# An antibody Fv against a bacterial EthD domain-containing protein

The target was a bacterial EthD domain-containing protein, and the sequence used may represent just one domain of it. The site was a largely helical surface, with adjoining loops and a stretch of strand, that mixed hydrophobic and charged side chains.

Target sequence: MIKVIAYYKNVEGKKFDIDYYLKKHLPFVQQICGESLKKISVDRGLFGNEPNSMPVYINVTHLYFENMDSFQSAMVPHFNKIFEDSPNFTDIEPVMQISEIIK

Starting Fv: VH: QVQLVQSGAEVKKPGSSVKVSCKASGGSSRVYMSNWVRQAPGQGLEWMGGIIHILDFINYAQKFQGRVTITADKSTSTAYMELSSLRSEDTAVYYCARWELGDDSVGDAFAVWGQGTTVTVSS VL: QSVLTQPPSASGTPGQRVTISCSGSSSNIGANDVNWYQQLPGTAPKLLIYDNNERPSGVPDRFSGSKSGTSASLAISGLQSEDEADYYCAAYDTSLNAFVFGGGIKLTVL

Co-folded model of the target and the binder:
């Protein structure tokens, strides 16, 4: 199983509308990907390395796919449509990574 | 208004390699896919592969797997396609094409095309 | 032998309506949206229709697209001499994980 991860950095002056993200954006992503998108996990940043330090990322989102082929067939042909929605919830450009789940 | 400018025409011998560049100007978003499409003389369009830049995710058409390498330099907004072990049937015009976040969304279609790079493979 | 099938040629006279067909399968046209490209002689392809039936800015409304099942059509009404070009349908194929094109159709305006 693999996951596509979007990291939204905690940047002063930038915004992340979590309500729109959870209620509109991610359901839209799920609709596009259909059953190929097995799970969505969304993390809110609490703090960094030390207590009371600012989090490095305000949001981290994990999109779970069975394998690379499933991700390719479901998300690649619609990648532009998914990111057209970004201005509706954030002005942060994510850092993204594809990872294999090994445990 | 994104424009794609490709490197110039090349004449190559069989067995060598060619690297074609595609520089974008006028656009600023990294959320796009760059694609490579070729057209042999008198033939149709053939997708070779593409890269989703924000993920550095590369997808190659099965026919070219092992001979094509697609890369990008984000600092210069330039994508590259290298085709190795050239044969005479690789004689073609090579296009870069992409979709881009812009004023009017065009879904996931290839909205912007480079001018093409003619590669001639002859002995 | 292209994954998407188009007739090799079509013709019409100025003012006529012509329809250009594209036939695919459940893994391409049946699963994903169809795009159409126009290629004038000696030039790069140009996006003509996206998402089955949408026109980019600058494309005249006499161009229209449709999709039914695993087939798609491009219609050109009020045919003009400058419409003489090659026309390609395209879609993503989920079994190949690749963008696929039709073989192209040469439209001649007589």

Numbering runs sequentially along each chain rather than following an antibody scheme. Binder residues are marked heavy or light, and all others belong to the target. Every structure and effect on binding described here was computed, so each is at best a plausible estimate and none is a measurement. Each mutant was built on, and compared with, the best design up to that point, called the working design.

## Light CDR3 beside Q72 and S73

Light N97H replaced an asparagine that rested against Q72 and hydrogen-bonded to the backbone of S73. The mutant ranked about level with the working design and was not kept. Histidine touched D69 and Q72 but lacked the hydrogen bond, and heavy M33 lost contact with V76. The added packing may have offset these losses.

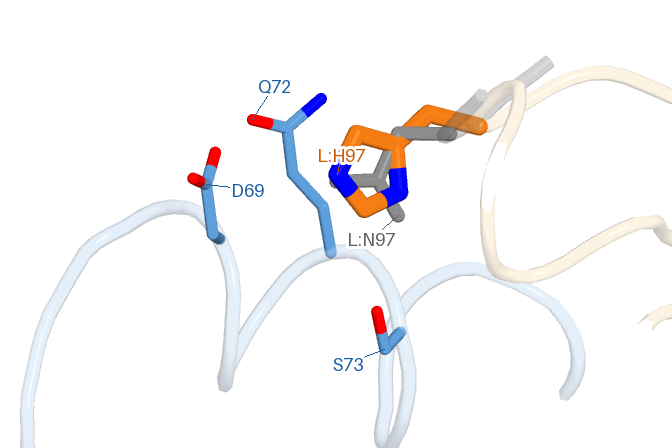
Light N97H beside target D69, Q72 and S73, with the old side chain gray, the new one orange and target residues blue. Dashes in these pictures mark polar contacts in a single prediction; some don't hold up in repeat predictions, and the text doesn't count them.

Light N97D put an acid in place of the same amide next to Q72 and S73. Predicted binding was weaker, so asparagine stayed. Aspartate still met Q72, and both it and the backbone of light T94 bonded to S73, but its charge lay close to D69. Since histidine had been tolerated, repulsion between the two acids was the likely cost.

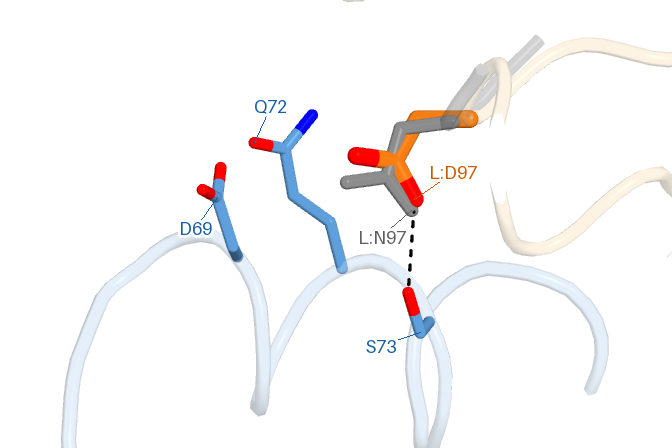
Light N97D with target D69, Q72 and S73.

## Polar contacts from S73 to E84

Heavy D108Q changed a CDR3 aspartate that lay against P77, H78 and N80 and bonded to the backbone of F79 and N80. The calculation had no real preference, and the mutation was set aside. Glutamine kept the P77 contact and bonded to H78, while light T94 and light N97 gained bonds to S73. One polar arrangement apparently substituted for another.

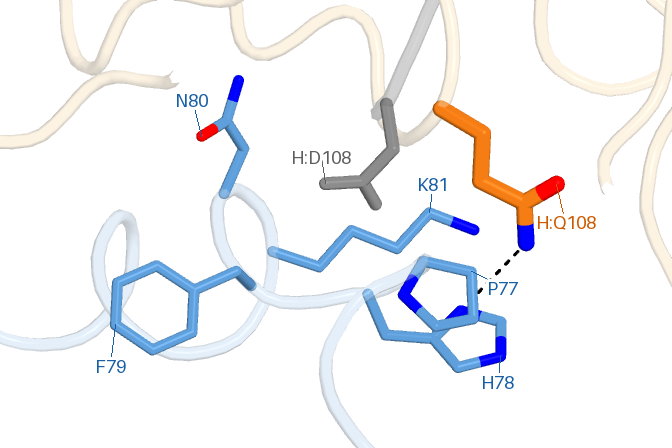
Heavy D108Q with target residues P77 through K81.

Light D33I exchanged a CDR1 aspartate, salt-bridged to K81, for a hydrophobic residue. This mutant scored below the working design and was dropped. Isoleucine only grazed H78 and K81, and the losses elsewhere included the bond from heavy D108 to F79. Depriving the lysine of a charge partner probably accounted for much of the decline.

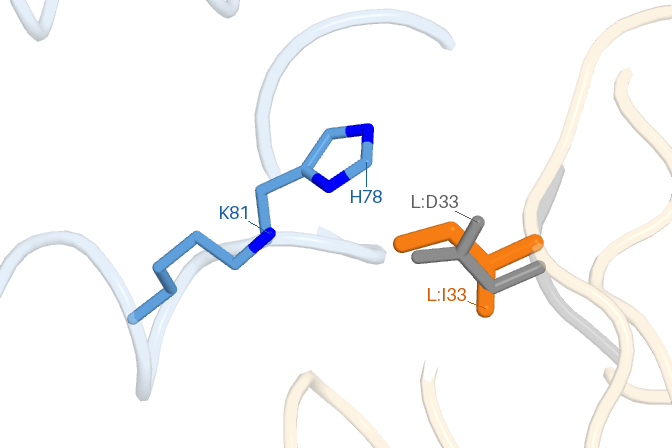
Light D33I with target H78 and K81.

Heavy E100R + S105A altered a glutamate that just reached N80 and a serine that touched and hydrogen-bonded to E84. Predicted binding was essentially unchanged, and neither mutation was retained. Arginine merely brushed N80 and E84, alanine touched E84 without the bond, and heavy L101 lost its E84 contact. A more favorable charge near E84 may have balanced the losses, but the two effects were not separated.

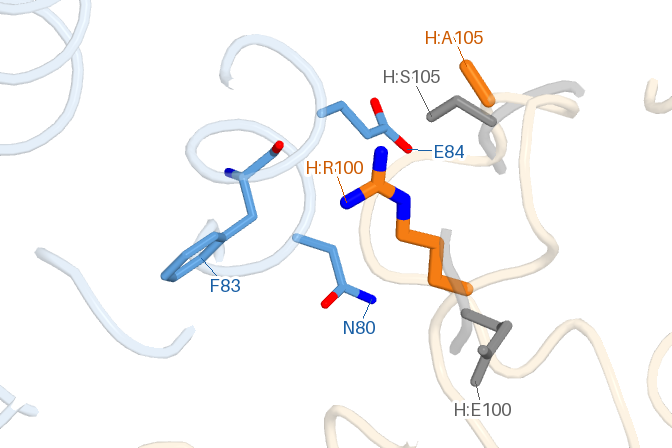
Heavy E100R + S105A with target N80, F83 and E84.

Light T94S trimmed a methyl group from a CDR3 threonine that sat against S73. The ranking hardly moved, and threonine remained. Serine made the same contact, suggesting that the methyl contributed little.

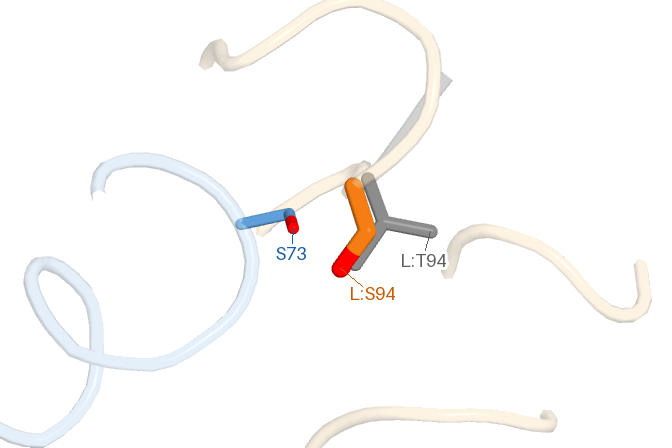
Light T94S with target S73.

Heavy S105K placed a long, positive side chain where serine had bonded to E84. The modelled interface improved, and this mutant became the working design. Lysine lay against E84, the backbones of heavy V106 and heavy G107 gained hydrogen bonds to that glutamate, and heavy V31 reached F79. No salt bridge appeared, so the benefit plausibly came from a better-seated loop, perhaps helped by general charge attraction. The contact between heavy M33 and V76 vanished, as it had in every earlier mutant regardless of outcome.

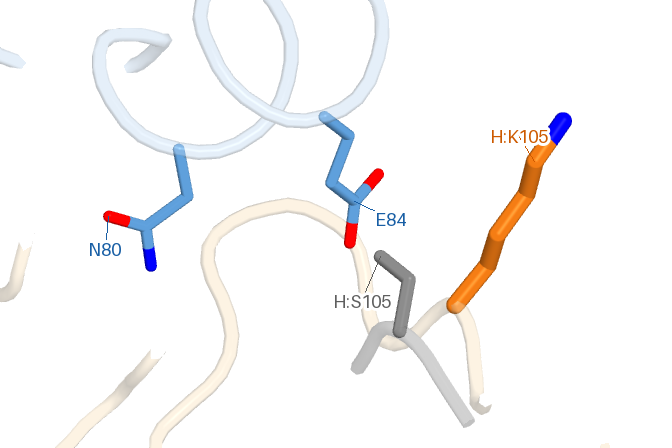
Heavy S105K with target N80 and E84.

## The CDR3 loops at P77 and E84

Light Y92I swapped a tyrosine resting on P77 for a smaller, branched side chain. The calculation favored it, and it was carried forward alongside heavy S105K. Isoleucine touched both P77 and H78, light F99 reached P77, and heavy D108 bonded to H78. Farther away, heavy Y32 took over from heavy V31 at F83, and heavy G107 lost its bond to N80. Removing the ring may have let the binder settle more closely around the target loop.

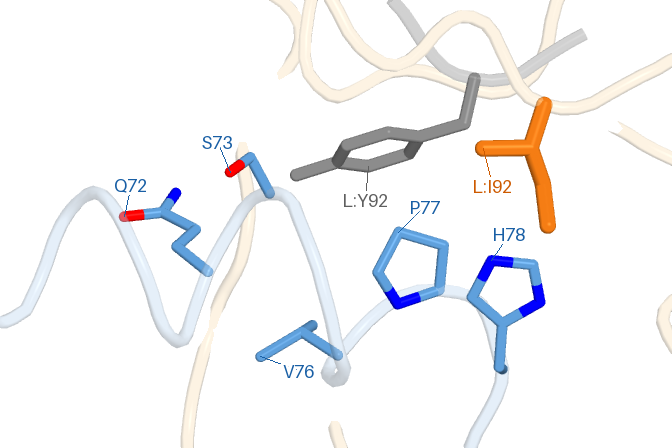
Light Y92I with target Q72, S73, V76, P77 and H78.

Heavy V106N introduced a polar side chain at a residue that held E84 through its backbone. The mutant ranked worse, so valine was retained. The backbone bond persisted and no other contact changed, which left the result unexplained.

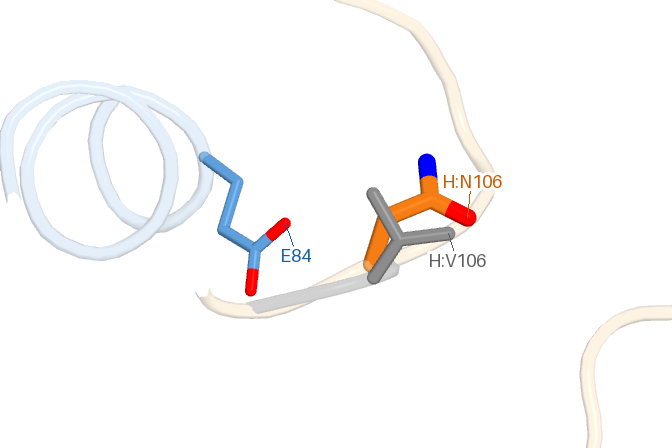
Heavy V106N with target E84.

## Heavy-chain aromatics on the hydrophobic face

Heavy Y32I replaced the CDR1 tyrosine that now leaned on F83. It scored on a par with the working design and was not adopted. Isoleucine touched F79 as well as F83, so an aliphatic group seemed able to stand in for the ring.

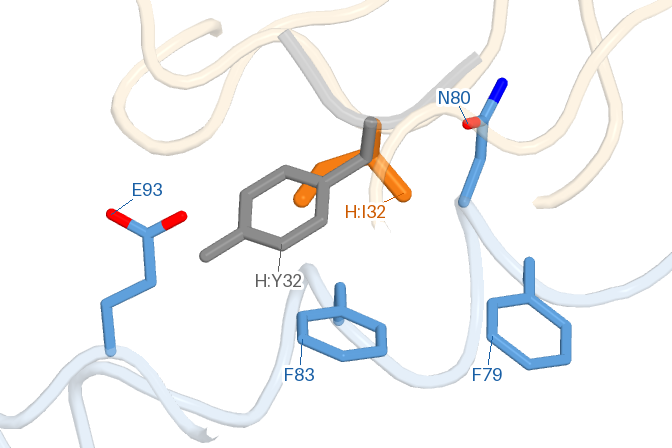
Heavy Y32I with target F79, N80, F83 and E93.

Heavy Y32D + F57Y changed that same partner of F83 together with a CDR2 phenylalanine nestled among M68, F71, Q72, V76 and I98. The modelled interface deteriorated, and the pair was discarded. Aspartate found no lasting contact, tyrosine gained a bond to Q72 but lost I98, and heavy W99 came away from F83 and E84. Added polarity could have been costly at either hydrophobic spot, and neither mutation was tested alone.

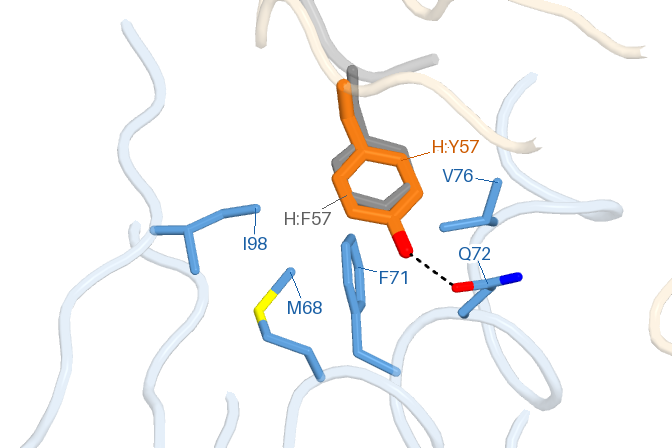
Heavy F57Y with target M68, F71, Q72, V76 and I98.

Heavy W99L shrank a CDR3 tryptophan that spanned N80, F83 and E84. Weaker predicted binding left tryptophan in place. Leucine reached only N80, and although heavy L101 picked up E84, that apparently could not replace the broad surface of the indole.

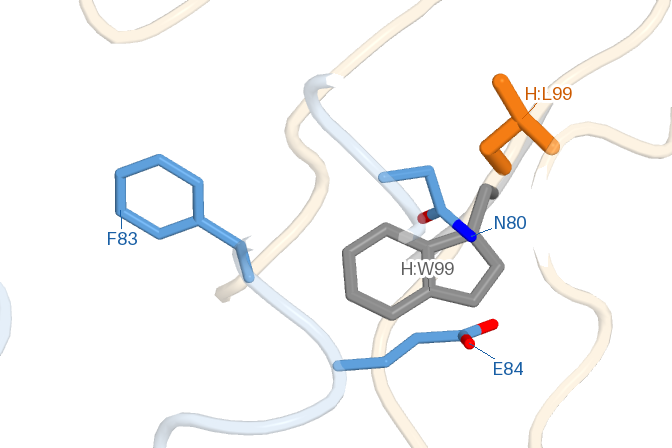
Heavy W99L with target N80, F83 and E84.

## Around the helix from F79 to E84

Heavy G107Y added a bulky ring to a glycine whose backbone bonded to E84 and to the backbone of K81. The mutant ranked far worse and was rejected. The calculation could not place it on the target with confidence, so its contacts were unknown. Such a close backbone approach probably left no room for tyrosine, or the loop may have needed a conformation that glycine adopts more easily.

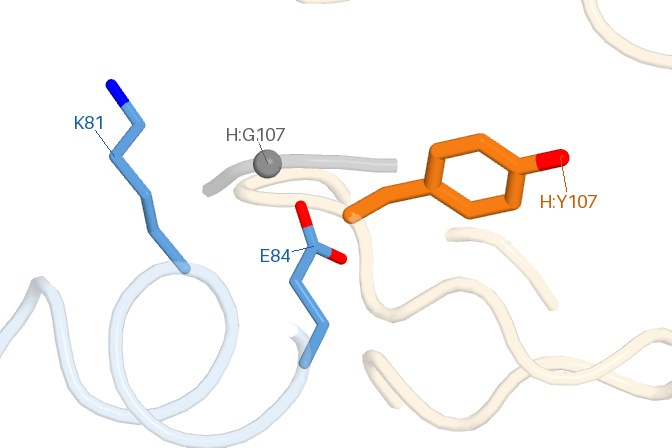
Heavy G107Y laid onto the working design's pose, with target K81 and E84.

Light D51I + F99E replaced a CDR2 aspartate salt-bridged to K81 and a CDR3 phenylalanine lying on P77. The combination was disfavored by the calculation and went no further. Neither new residue stayed in touch with the target, and heavy L101 lost P87. The missing charge pair, the missing ring contact or both could have been responsible.

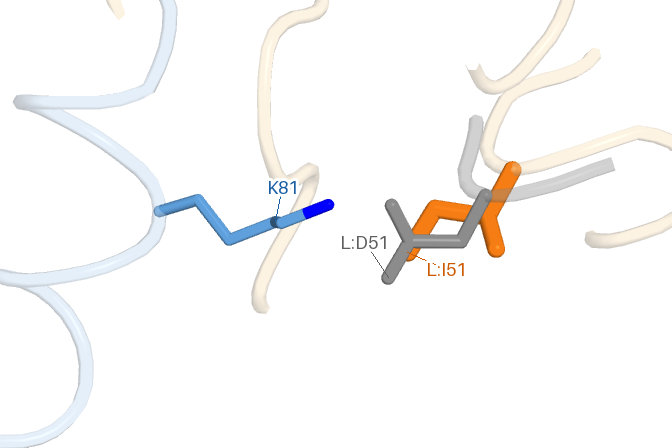
Light D51I with target K81.

Heavy S28T + Y32I combined a change at a CDR1 serine that had no consistent target contact with the earlier replacement of the tyrosine on F83. Predicted binding was stronger, and both mutations entered the working design. Isoleucine again touched F79 and F83, threonine made no persistent contact, and the backbone of heavy M33 gained a bond to N80. Because heavy Y32I alone had made little difference, threonine may have helped by shaping the loop, though whether it would do so without the isoleucine was not tested.

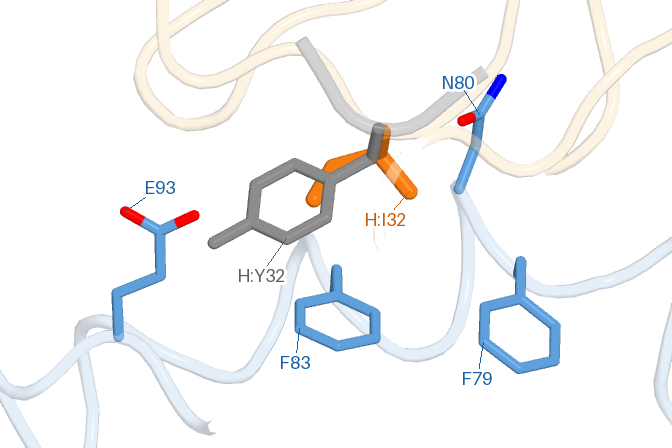
Heavy Y32I, as part of heavy S28T + Y32I, with target F79, N80, F83 and E93.

## The whole interface

The best design of the series carried heavy S28T + Y32I + S105K and light Y92I. It ranked far better than the start, and its interface was predicted with confidence.

Final Fv: VH: QVQLVQSGAEVKKPGSSVKVSCKASGGTSRVIMSNWVRQAPGQGLEWMGGIIHILDFINYAQKFQGRVTITADKSTSTAYMELSSLRSEDTAVYYCARWELGDDKVGDAFAVWGQGTTVTVSS VL: QSVLTQPPSASGTPGQRVTISCSGSSSNIGANDVNWYQQLPGTAPKLLIYDNNERPSGVPDRFSGSKSGTSASLAISGLQSEDEADYYCAAIDTSLNAFVFGGGIKLTVL

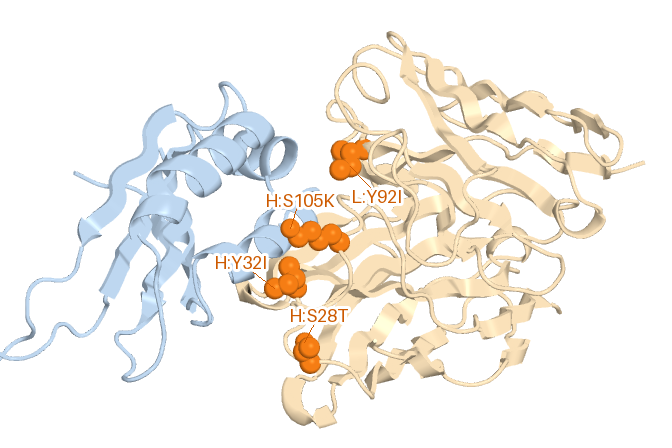
The final complex, with the target pale blue, the binder pale orange and side chains that differ from the start shown as orange spheres.

The predictions favored broad hydrophobic coverage from the heavy chain. Heavy I52, I54, L55 and F57 covered the patch that included M68, F71, V76, F79, M96 and I98, although only heavy F57 was varied, and never alone. Near F83, the preferred residues were a large aromatic at heavy 99 and tyrosine or isoleucine at heavy 32, with isoleucine ranking best alongside heavy T28. At P77, a compact hydrophobe at light 92 was favored, with light F99 packing beside it.

Along the polar part of the site, the calculation favored an acid at light 33 facing K81, and lysine, valine and glycine at heavy 105 to 107, where the loop backbone held E84. Light D51 also paired with K81 during the series, though it was not among the final contacts. Light 94 tolerated serine, light 97 histidine and heavy 108 glutamine.

The predictions argued against an acid at light 97 near D69, against the paired mutations that made heavy 32 and 57 more polar or stripped the contacts from light 51 and 99, and most strongly against a bulky side chain at heavy 107.